Predicted effects of side-chain replacements in a nanobody directed at ribulokinase

The target was ribulokinase from Lentilactobacillus, a sugar kinase that phosphorylates ribulose; the chain used may be a single domain of it. Its sequence was: MDESRVRDEIVSGNISLGIELGSTQIKEVLVTSDFQTIASGDYLWENELDNGIWTYPIEKIWDGIQTSYATLALEVHDKYGVDLKKIGSIGECHDARLHGL

The site is a largely hydrophobic surface with a polar rim. Helical residues Trp62, Ile65, Tyr69, Ala70 and Leu74 lie beside strand residues Leu17, Ile19 and Ile90. Around them are Asp63, Gln66, His77 and Asp78, and a loop running from Asp83 to Ile87 that includes Lys85 and Lys86.

The binder was a nanobody of 121 residues, and both chains are numbered sequentially. The starting sequence, the first parent, was: QVQLVESGGGLVQAGGSLRLSCAASGFTDSFILSHWYRQAPGKEREWVAAIIAKNGRTHYADSVKGRFTISRDNAKNTVYLQMNSLKPEDTAVYYCNVEILSPSFIIDDYWGQGTQVTVSS

Modelled complex:
Amino acid sequence: MDESRVRDEIVSGNISLGIELGSTQIKEVLVTSDFQTIASGDYLWENELDNGIWTYPIEKIWDGIQTSYATLALEVHDKYGVDLKKIGSIGECHDARLHGL
Amino acid sequence: QVQLVESGGGLVQAGGSLRLSCAASGFTDSFILSHWYRQAPGKEREWVAAIIAKNGRTHYADSVKGRFTISRDNAKNTVYLQMNSLKPEDTAVYYCNVEILSPSFIIDDYWGQGTQVTVSS
């Protein structure tokens, strides 16, 4: 899909946001209707070892999602010269931890 | 319920400086990204600069790089635009815009009313 077509999909909101919670980072990707990845964001977090088990602070998950999204939004603006104001759908990551939020 | 109040605009000679402020209230925990835009009479709105609320990362339009600096005071929920080496083509109404992402995944944005910047030659 060419840049002009991608810009049209962004403006119309024909784009999807995917969110993945990983053990070391949160990752977000923005895709077009034909599944072209057009922007991404991440948030690196440090898990803490507690009694031999890696943990992450629950209160930081939301900060990480917000920061990763903001990074992604800046990439869209930089690459395509348009504002990311409308998302057609938000796809849940297949990570079971998203369902527990 | 988000309110944004811009201030700091005015008349300045070319080569001068101004500092704009955008004071925000309401929903501050959901703020993710703040922008400055500008619009000259008879022209489309132009993006100027952005700052990420949580980590302070900044980005600038090419036309203002090296002359303008966006910053944020998290304790006051205020975003600033320091404008140096001003040119007549910087003359515009400057708008503050704030984006939110709520825990329910509501994505929205809010605008201030704008502040006039006039740069004379």

In the starting model, CDR1 residues Ile32 and Leu33 packed on the target's helices, as did Ile52 of CDR2. In CDR3, Leu101, Pro103, Phe105 and Ile107 covered the hydrophobic surface, while binder residues Lys54 and Asp109 formed salt bridges with target residues Asp63 and Lys85. No binding was measured; the structures and the effects described here are all computed.

Relative to the parent, His35Trp in CDR1 seemed, in the model, to leave complex formation with the target essentially unaffected. The parent was retained. His35 had made no steady contact with the target, whereas Trp35 packed on Leu74 and His77. The added aromatic surface evidently brought no clear predicted gain by itself, and the contacts do not show why.

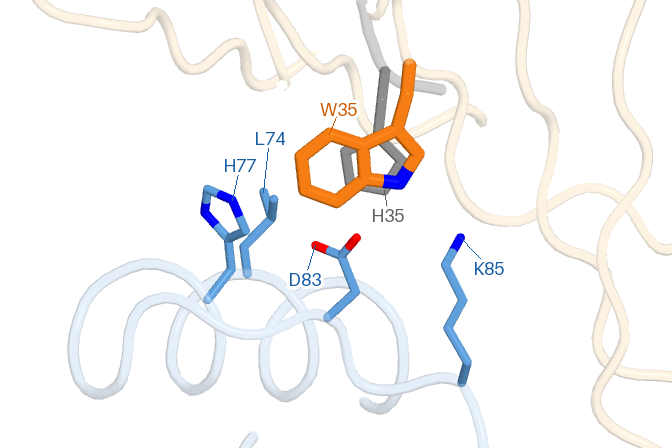
Close-up of His35Trp, with the old side chain in gray, the new one in orange and target residues Leu74, His77, Asp83 and Lys85 in blue. The close-ups each come from a single predicted structure, whose polar contacts are dashed; the text goes by what most predictions agree on, which may be fewer bonds.

Following Lys54Gly + Ser102Thr + Pro103Phe, the binder was predicted to bind the target more tightly, and this variant became the parent. In CDR2, Lys54 had paired with Asp63; Gly54 gave up that salt bridge and came only marginally near Thr67. In CDR3, residue 102 stayed at the edge of Trp62, and Phe103 packed on Trp62 as Pro103 had. Elsewhere, Phe105 gained packing on Leu17 and Ile65, and Ile107 on Leu84, while Asp29 lost its backbone hydrogen bond to Gln66. The broader hydrophobic contact may have outweighed the lost polar ones, but the three replacements were not separated.

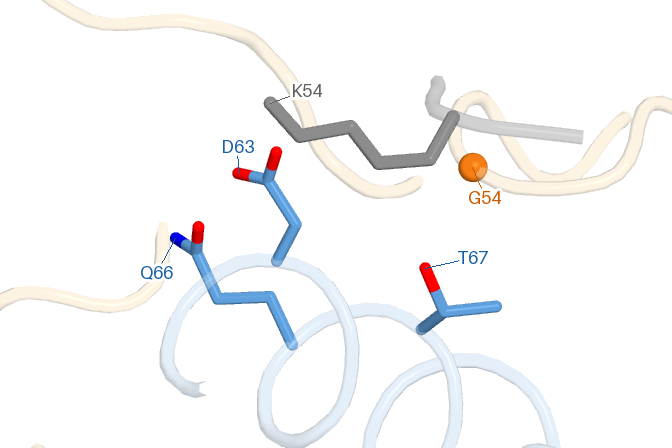
Close-up of Lys54Gly, with target residues Asp63, Gln66 and Thr67.

The next variant was Leu33Glu + Ile52Leu + Thr102Ile. Relative to the parent, its predicted affinity for the target was greatly lowered, and the parent stayed in place. Leu33 had packed on Leu74, and Ile52 on Ala70, Thr71 and Leu74, with Thr102 only grazing Trp62. The variant gave no reliable placement on the target, so its new contacts cannot be read. A negative charge at position 33, where the parent faced a hydrophobic leucine, is a plausible contributor, though the other two replacements cannot be excluded.

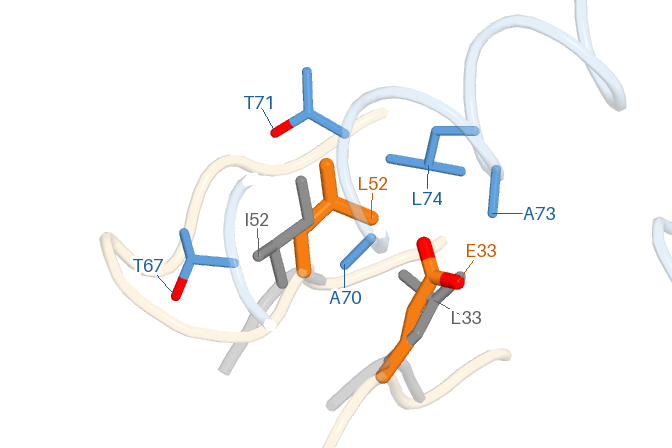
Close-up of Ile52Leu and Leu33Glu, the variant laid onto the earlier design's pose, with target residues Thr67, Ala70, Thr71, Ala73 and Leu74.

In silico, the affinity of the Leu33Ile + Leu101Val + Asp109Glu variant declined sharply relative to the parent, which was kept. In the parent, Leu33 packed on Leu74, Leu101 packed on Tyr69 and made a backbone hydrogen bond to Gln66, and Asp109 held a salt bridge with Lys85. All three replacements were conservative in character, yet the model no longer placed the binder with confidence. Valine is smaller than leucine and may have filled the space beside Tyr69 less well, but the loss cannot be assigned to one position.

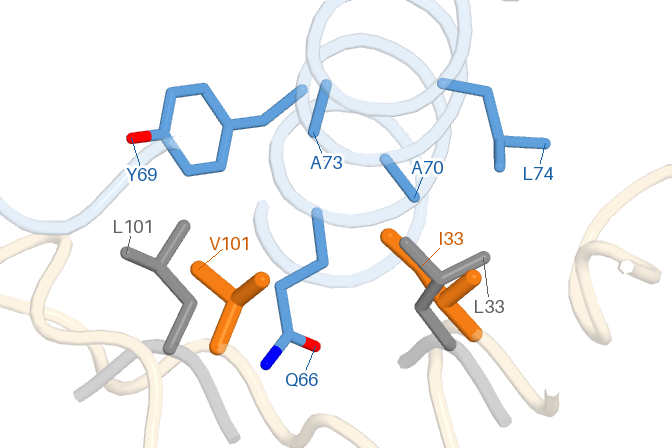
Close-up of Leu101Val and Leu33Ile, with target residues Gln66, Tyr69, Ala70, Ala73 and Leu74.

Relative to the parent, Leu33Phe + Ala50Lys + Leu101Tyr seemed, by prediction, to strongly disfavor complex formation with the target. The parent was unchanged. Leu33 and Leu101 had made the contacts just described, and Ala50 in CDR2 had sat at the margin of Leu74. No dependable arrangement of the variant emerged. Each replacement introduced a larger side chain, and crowding is one possible cause; lysine also brought a charge close to a hydrophobic residue.

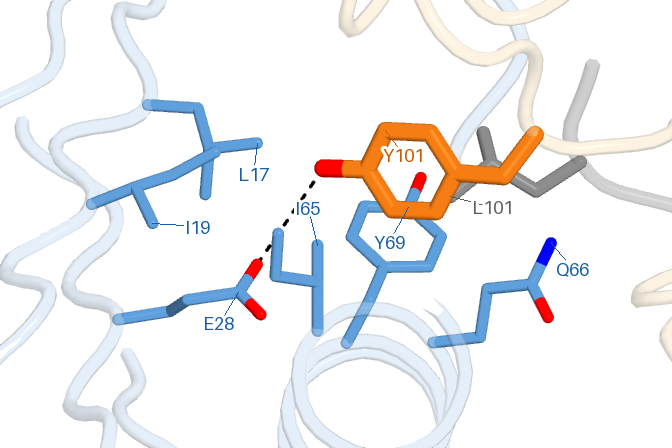
Close-up of Leu101Tyr, with target residues Leu17, Ile19, Glu28, Ile65, Gln66 and Tyr69.

Following His35Tyr, the binder was predicted to bind the target less tightly, and the parent was retained. His35 had touched Leu74 only lightly, and so did Tyr35. Leu33 even gained packing on Ala70. The listed contacts therefore do not account for the decline.

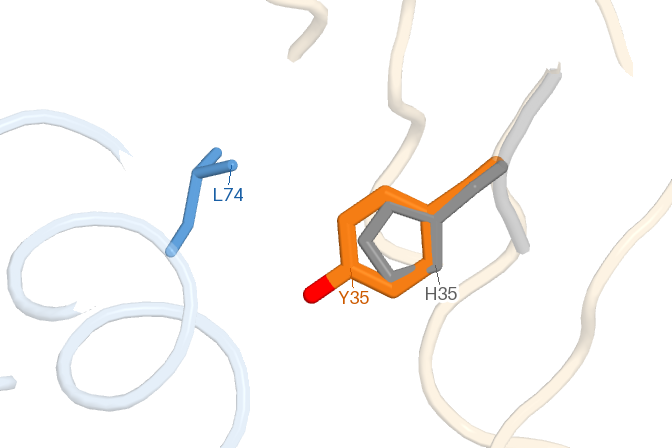
Close-up of His35Tyr, with target residue Leu74.

For the Phe103His variant, predicted affinity for the target was neither clearly raised nor clearly lowered relative to the parent, which remained in use. Phe103, in CDR3, had packed on Trp62. His103 kept that packing and added a hydrogen bond to the same residue. Both side chains are aromatic, which may be why one could stand in for the other.

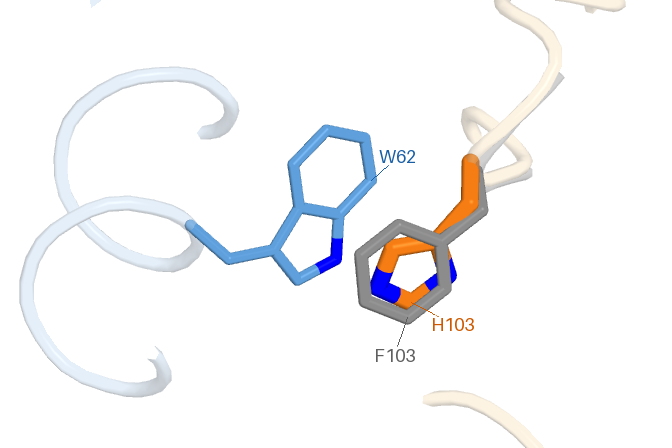
Close-up of Phe103His, with target residue Trp62.

In silico, the affinity of the Gly54Ala + Arg57Tyr + Ile107His variant declined steeply relative to the parent, which was kept. Residue 54 stayed at the fringe of Thr67 either way. Arg57, in CDR2, had lightly touched Asp42 and Thr71, but Tyr57 made no steady contact. Ile107 had packed on Tyr69, Leu84, Lys85 and Ile87; His107 formed a hydrogen bond to Tyr69 and kept packing on Tyr69 and Leu84, but lost the other two. Packing of Asn55 on Thr67 and of Phe105 on Leu17 also disappeared. Histidine is more polar than isoleucine and probably suited this hydrophobic contact less well, although the replacements were tested only together.

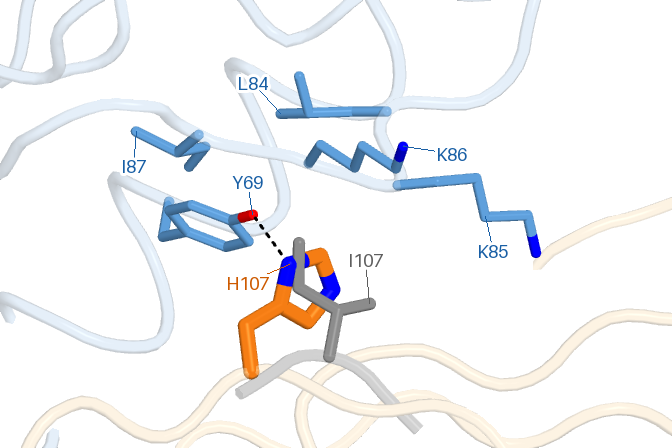
Close-up of Ile107His, with target residues Tyr69, Leu84, Lys85, Lys86 and Ile87.

Relative to the parent, Leu33Ser + Ile52Phe + Leu101Tyr seemed, in the computed result, to strongly disfavor complex formation with the target, and the parent stood. The original residues had packed on Leu74 (Leu33), on Ala70, Thr71 and Leu74 (Ile52), and on Tyr69 (Leu101). No trustworthy pose replaced them. Serine is small and polar, so it could not have supplied leucine's hydrophobic surface, but the separate effects remain unknown.

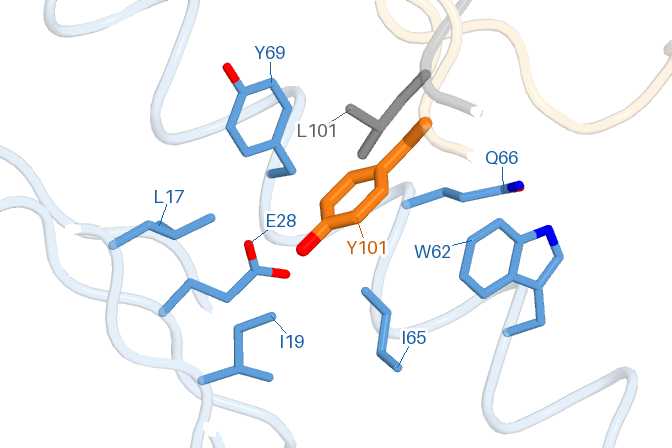
Close-up of Leu101Tyr, with target residues Leu17, Ile19, Glu28, Trp62, Ile65, Gln66 and Tyr69.

Following Asn55Ala, the binder was predicted to bind the target far less tightly, so the parent did not change. Asn55, in CDR2, had packed on Thr67; Ala55 made no steady contact. Packing of Ile32 on Tyr69, Ile52 on Thr71 and Phe105 on Leu17 was lost as well. Alanine is probably too short to replace asparagine here, and as the only replacement made, it can be held responsible for the predicted drop.

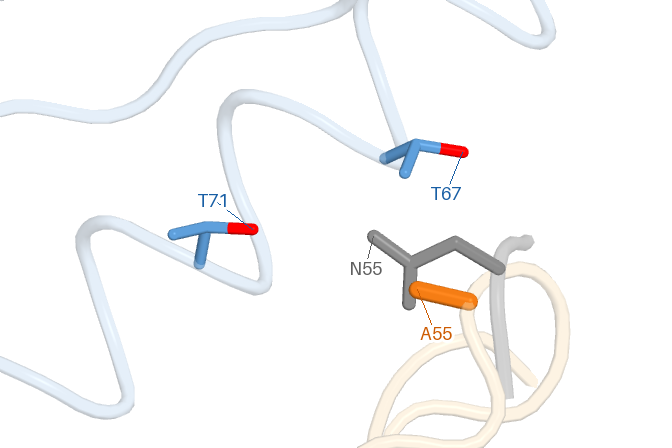
Close-up of Asn55Ala, with target residues Thr67 and Thr71.

For the Asp109Tyr variant, predicted affinity for the target was raised relative to the parent, and this variant became the new parent. Asp109, near the end of CDR3, had formed a salt bridge with Lys85. Tyr109 instead packed on Asp83 and Leu84, and its side chain made a hydrogen bond to the backbone of Leu84. Tyrosine's combination of an aromatic ring and a polar hydroxyl probably suits this loop better than a charge alone.

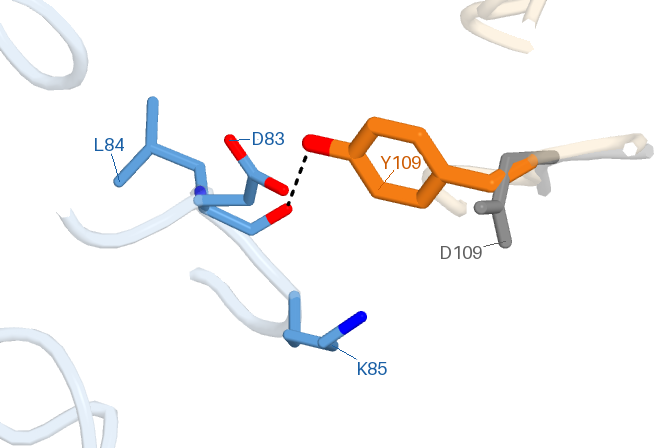
Close-up of Asp109Tyr, with target residues Asp83, Leu84 and Lys85.

In silico, the affinity of the His35Trp + Ala53Ile + Thr102Asp variant declined relative to the parent, which was retained. Trp35 packed on Leu74 and His77, where His35 had made no steady contact. Residue 53, in CDR2, remained clear of the target, and residue 102 still only brushed Trp62. However, Ile107 lost packing on Ile87 and Tyr109 on Leu84, and the binder's Glu99 came close to the target's Asp83. Repulsion between these like charges may have contributed.

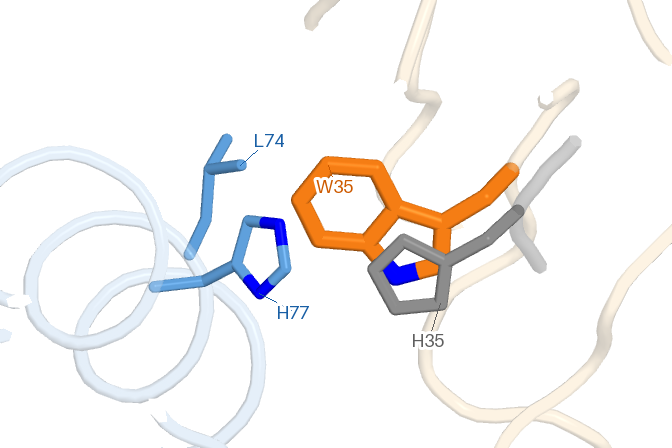
Close-up of His35Trp, with target residues Leu74 and His77.

Relative to the parent, Ile32Tyr + Asn55Arg + Tyr109Val seemed, on the model's evidence, to disfavor complex formation with the target; the parent was kept. Ile32 had packed on Gln66, Tyr69 and Ala70, whereas Tyr32 turned to Asp63 and Gln66, with a hydrogen bond to Asp63. Arg55 exchanged Thr67 for Tyr43 and the backbone of Leu44. Val109 merely skirted Lys85, and Phe105 lost packing on Leu17 and Ile65. Valine cannot make the side-chain hydrogen bond that Tyr109 made, which may explain part of the decline.

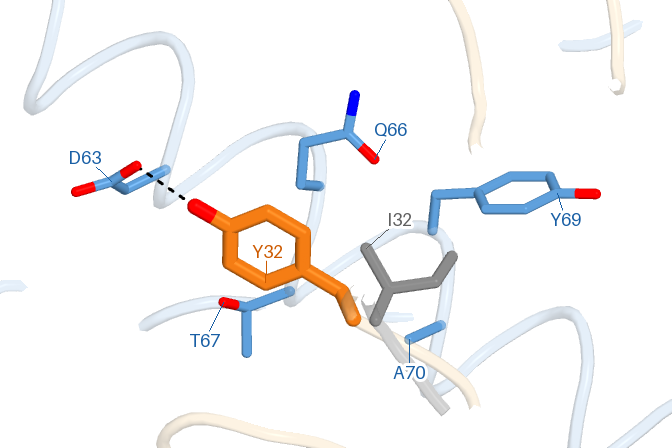
Close-up of Ile32Tyr, with target residues Asp63, Gln66, Thr67, Tyr69 and Ala70.

Following Ser30Asn + His35Trp + Ala53Ile, the binder was predicted to bind the target more tightly, and this variant became the parent. Ser30, in CDR1, had made no steady contact; Asn30 came to the edge of Asp63 and Gln66. Trp35 again packed on Leu74 and His77, and Ile53 again stayed off the target. Leu33 gained packing on Ala70, while Tyr109 lost its packing on Asp83. The added hydrophobic contact may have helped, but the gain belongs to the group as tested.

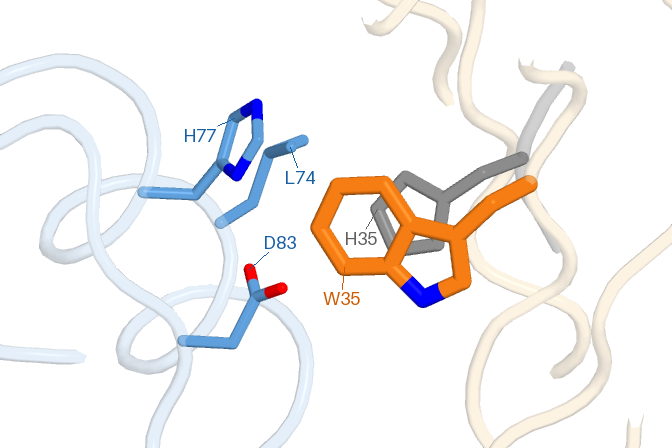
Close-up of His35Trp, with target residues Leu74, His77 and Asp83.

For the Ile32Leu + Thr102Ile + Tyr109His variant, predicted affinity for the target was greatly lowered relative to the parent, which stayed in place. Ile32 had packed on Gln66, Tyr69 and Ala70, Thr102 had skimmed Trp62, and the Tyr109 side chain had held the backbone of Leu84. The model settled on no convincing pose, so the lost contacts cannot be traced individually. Isoleucine and leucine differ in shape but hardly in polarity, so a change in fit at position 32 is possible but unproven.

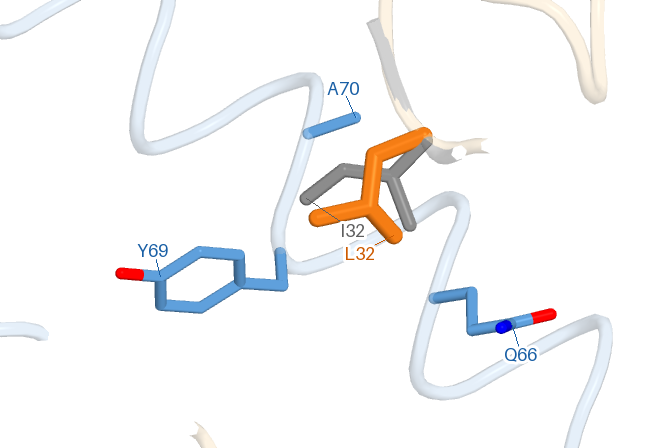
Close-up of Ile32Leu, with target residues Gln66, Tyr69 and Ala70.

In silico, the affinity of the Thr28Ile + Ile100Leu + Thr102Asp variant was about on par with the parent, which was kept. Positions 28, in CDR1, and 100, in CDR3, lacked steady target contacts before and after, and residue 102 remained peripheral to Trp62. Asn30 gained a hydrogen bond to Gln66. The small effect is consistent with replacements made largely outside the contact surface.

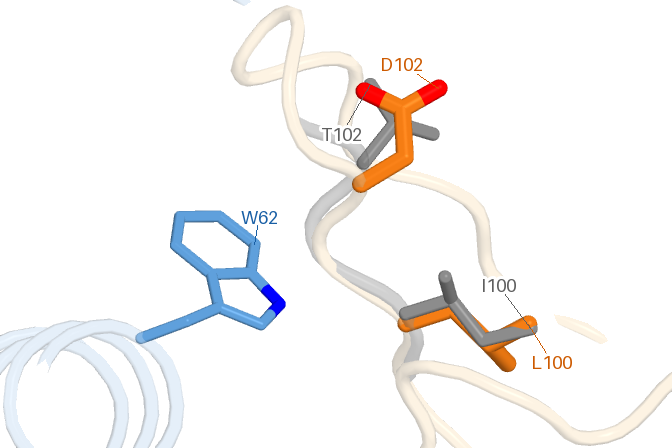
Close-up of Thr102Asp and Ile100Leu, with target residue Trp62.

Relative to the parent, Ile100Leu + Thr102Asp + Ile106Glu seemed, in the prediction, to leave complex formation with the target about unaffected, and the parent was unchanged. Residues 100 and 106, both in CDR3, made no steady contact in either form, and Asp102 again only neared Trp62. Elsewhere, Leu33 lost packing on Ala70, Ile52 on Leu74, and His59 its hydrogen bond to Asp78, while Tyr37 gained one to His77 and Tyr109 packed on Asp83. These gains and losses may have roughly balanced.

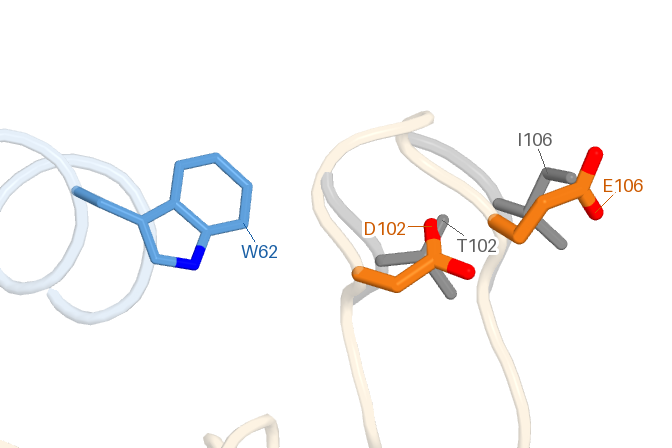
Close-up of Ile106Glu and Thr102Asp, with target residue Trp62.

Following Thr28Ile, the binder was predicted to bind the target about as tightly as the parent, which was retained. Neither side chain at position 28 made a steady contact. Asn30 gained hydrogen bonds to Trp62 and Gln66, yet no clear predicted benefit followed, and the contacts do not explain why.

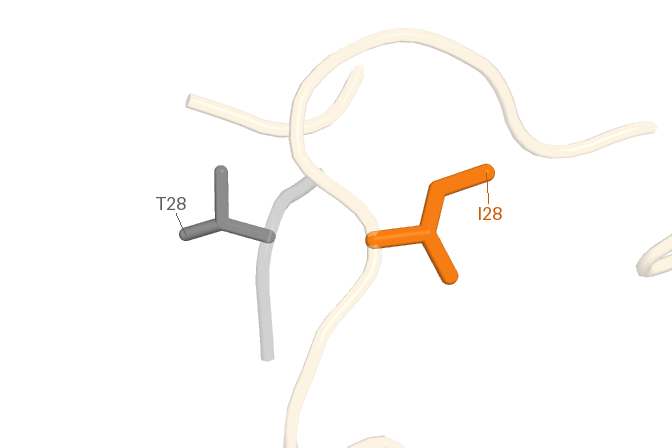
Close-up of Thr28Ile, with no target residue close enough to be drawn.

The best design overall was therefore the variant carrying Ser30Asn, His35Trp, Ala53Ile, Lys54Gly, Ser102Thr, Pro103Phe and Asp109Tyr. It was predicted to bind far more tightly than the starting design, with moderate confidence in its modelled interface. Its sequence was: QVQLVESGGGLVQAGGSLRLSCAASGFTDNFILSWWYRQAPGKEREWVAAIIIGNGRTHYADSVKGRFTISRDNAKNTVYLQMNSLKPEDTAVYYCNVEILTFSFIIDYYWGQGTQVTVSS

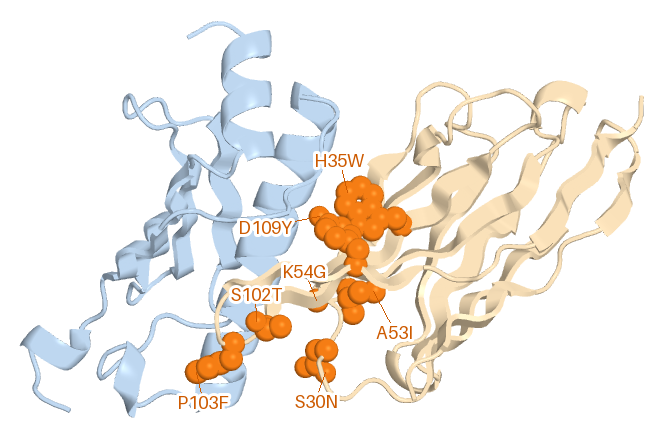
The whole final complex, with the target in pale blue, the binder in pale orange and the side chains that differ from the start as orange spheres.

Taken together, the predictions favor a binder that covers the target's hydrophobic surface with well-fitted, uncharged side chains. In the final model, Ile32, Leu33, Ile52, Leu101, Phe105 and Ile107 carry most of this contact. Every variant altering one of these residues was predicted to be worse, but always with other replacements present, so keeping them is a cautious preference rather than a proven need at each position.

The clearest single requirement is Asn55 against Thr67, since alanine alone brought a large predicted loss. At position 109, tyrosine is favored over aspartate, with packing and a side-chain hydrogen bond at Leu84; glutamate, valine and histidine appeared only in losing groups. An aromatic residue at position 103 suits Trp62, and phenylalanine and histidine performed similarly there. Tryptophan at position 35 reaches Leu74 and His77, but was neutral alone and appeared in both a winning and a losing group; tyrosine there was worse. On the polar rim, Tyr37, Trp47 and His59 meet Asp83, His77 and Asp78 and were never replaced, so their importance is untested.

Positions 28, 100 and 106 tolerated the changes tried, and offer little direct contact to improve. Aspartate at 102 was tolerated in two groups but appeared in one losing group, while isoleucine there occurred only in groups with large predicted losses. The predictions advise against placing charged or small polar side chains in the hydrophobic center, bringing negative charge close to Asp83, or assuming that an added contact will by itself improve binding.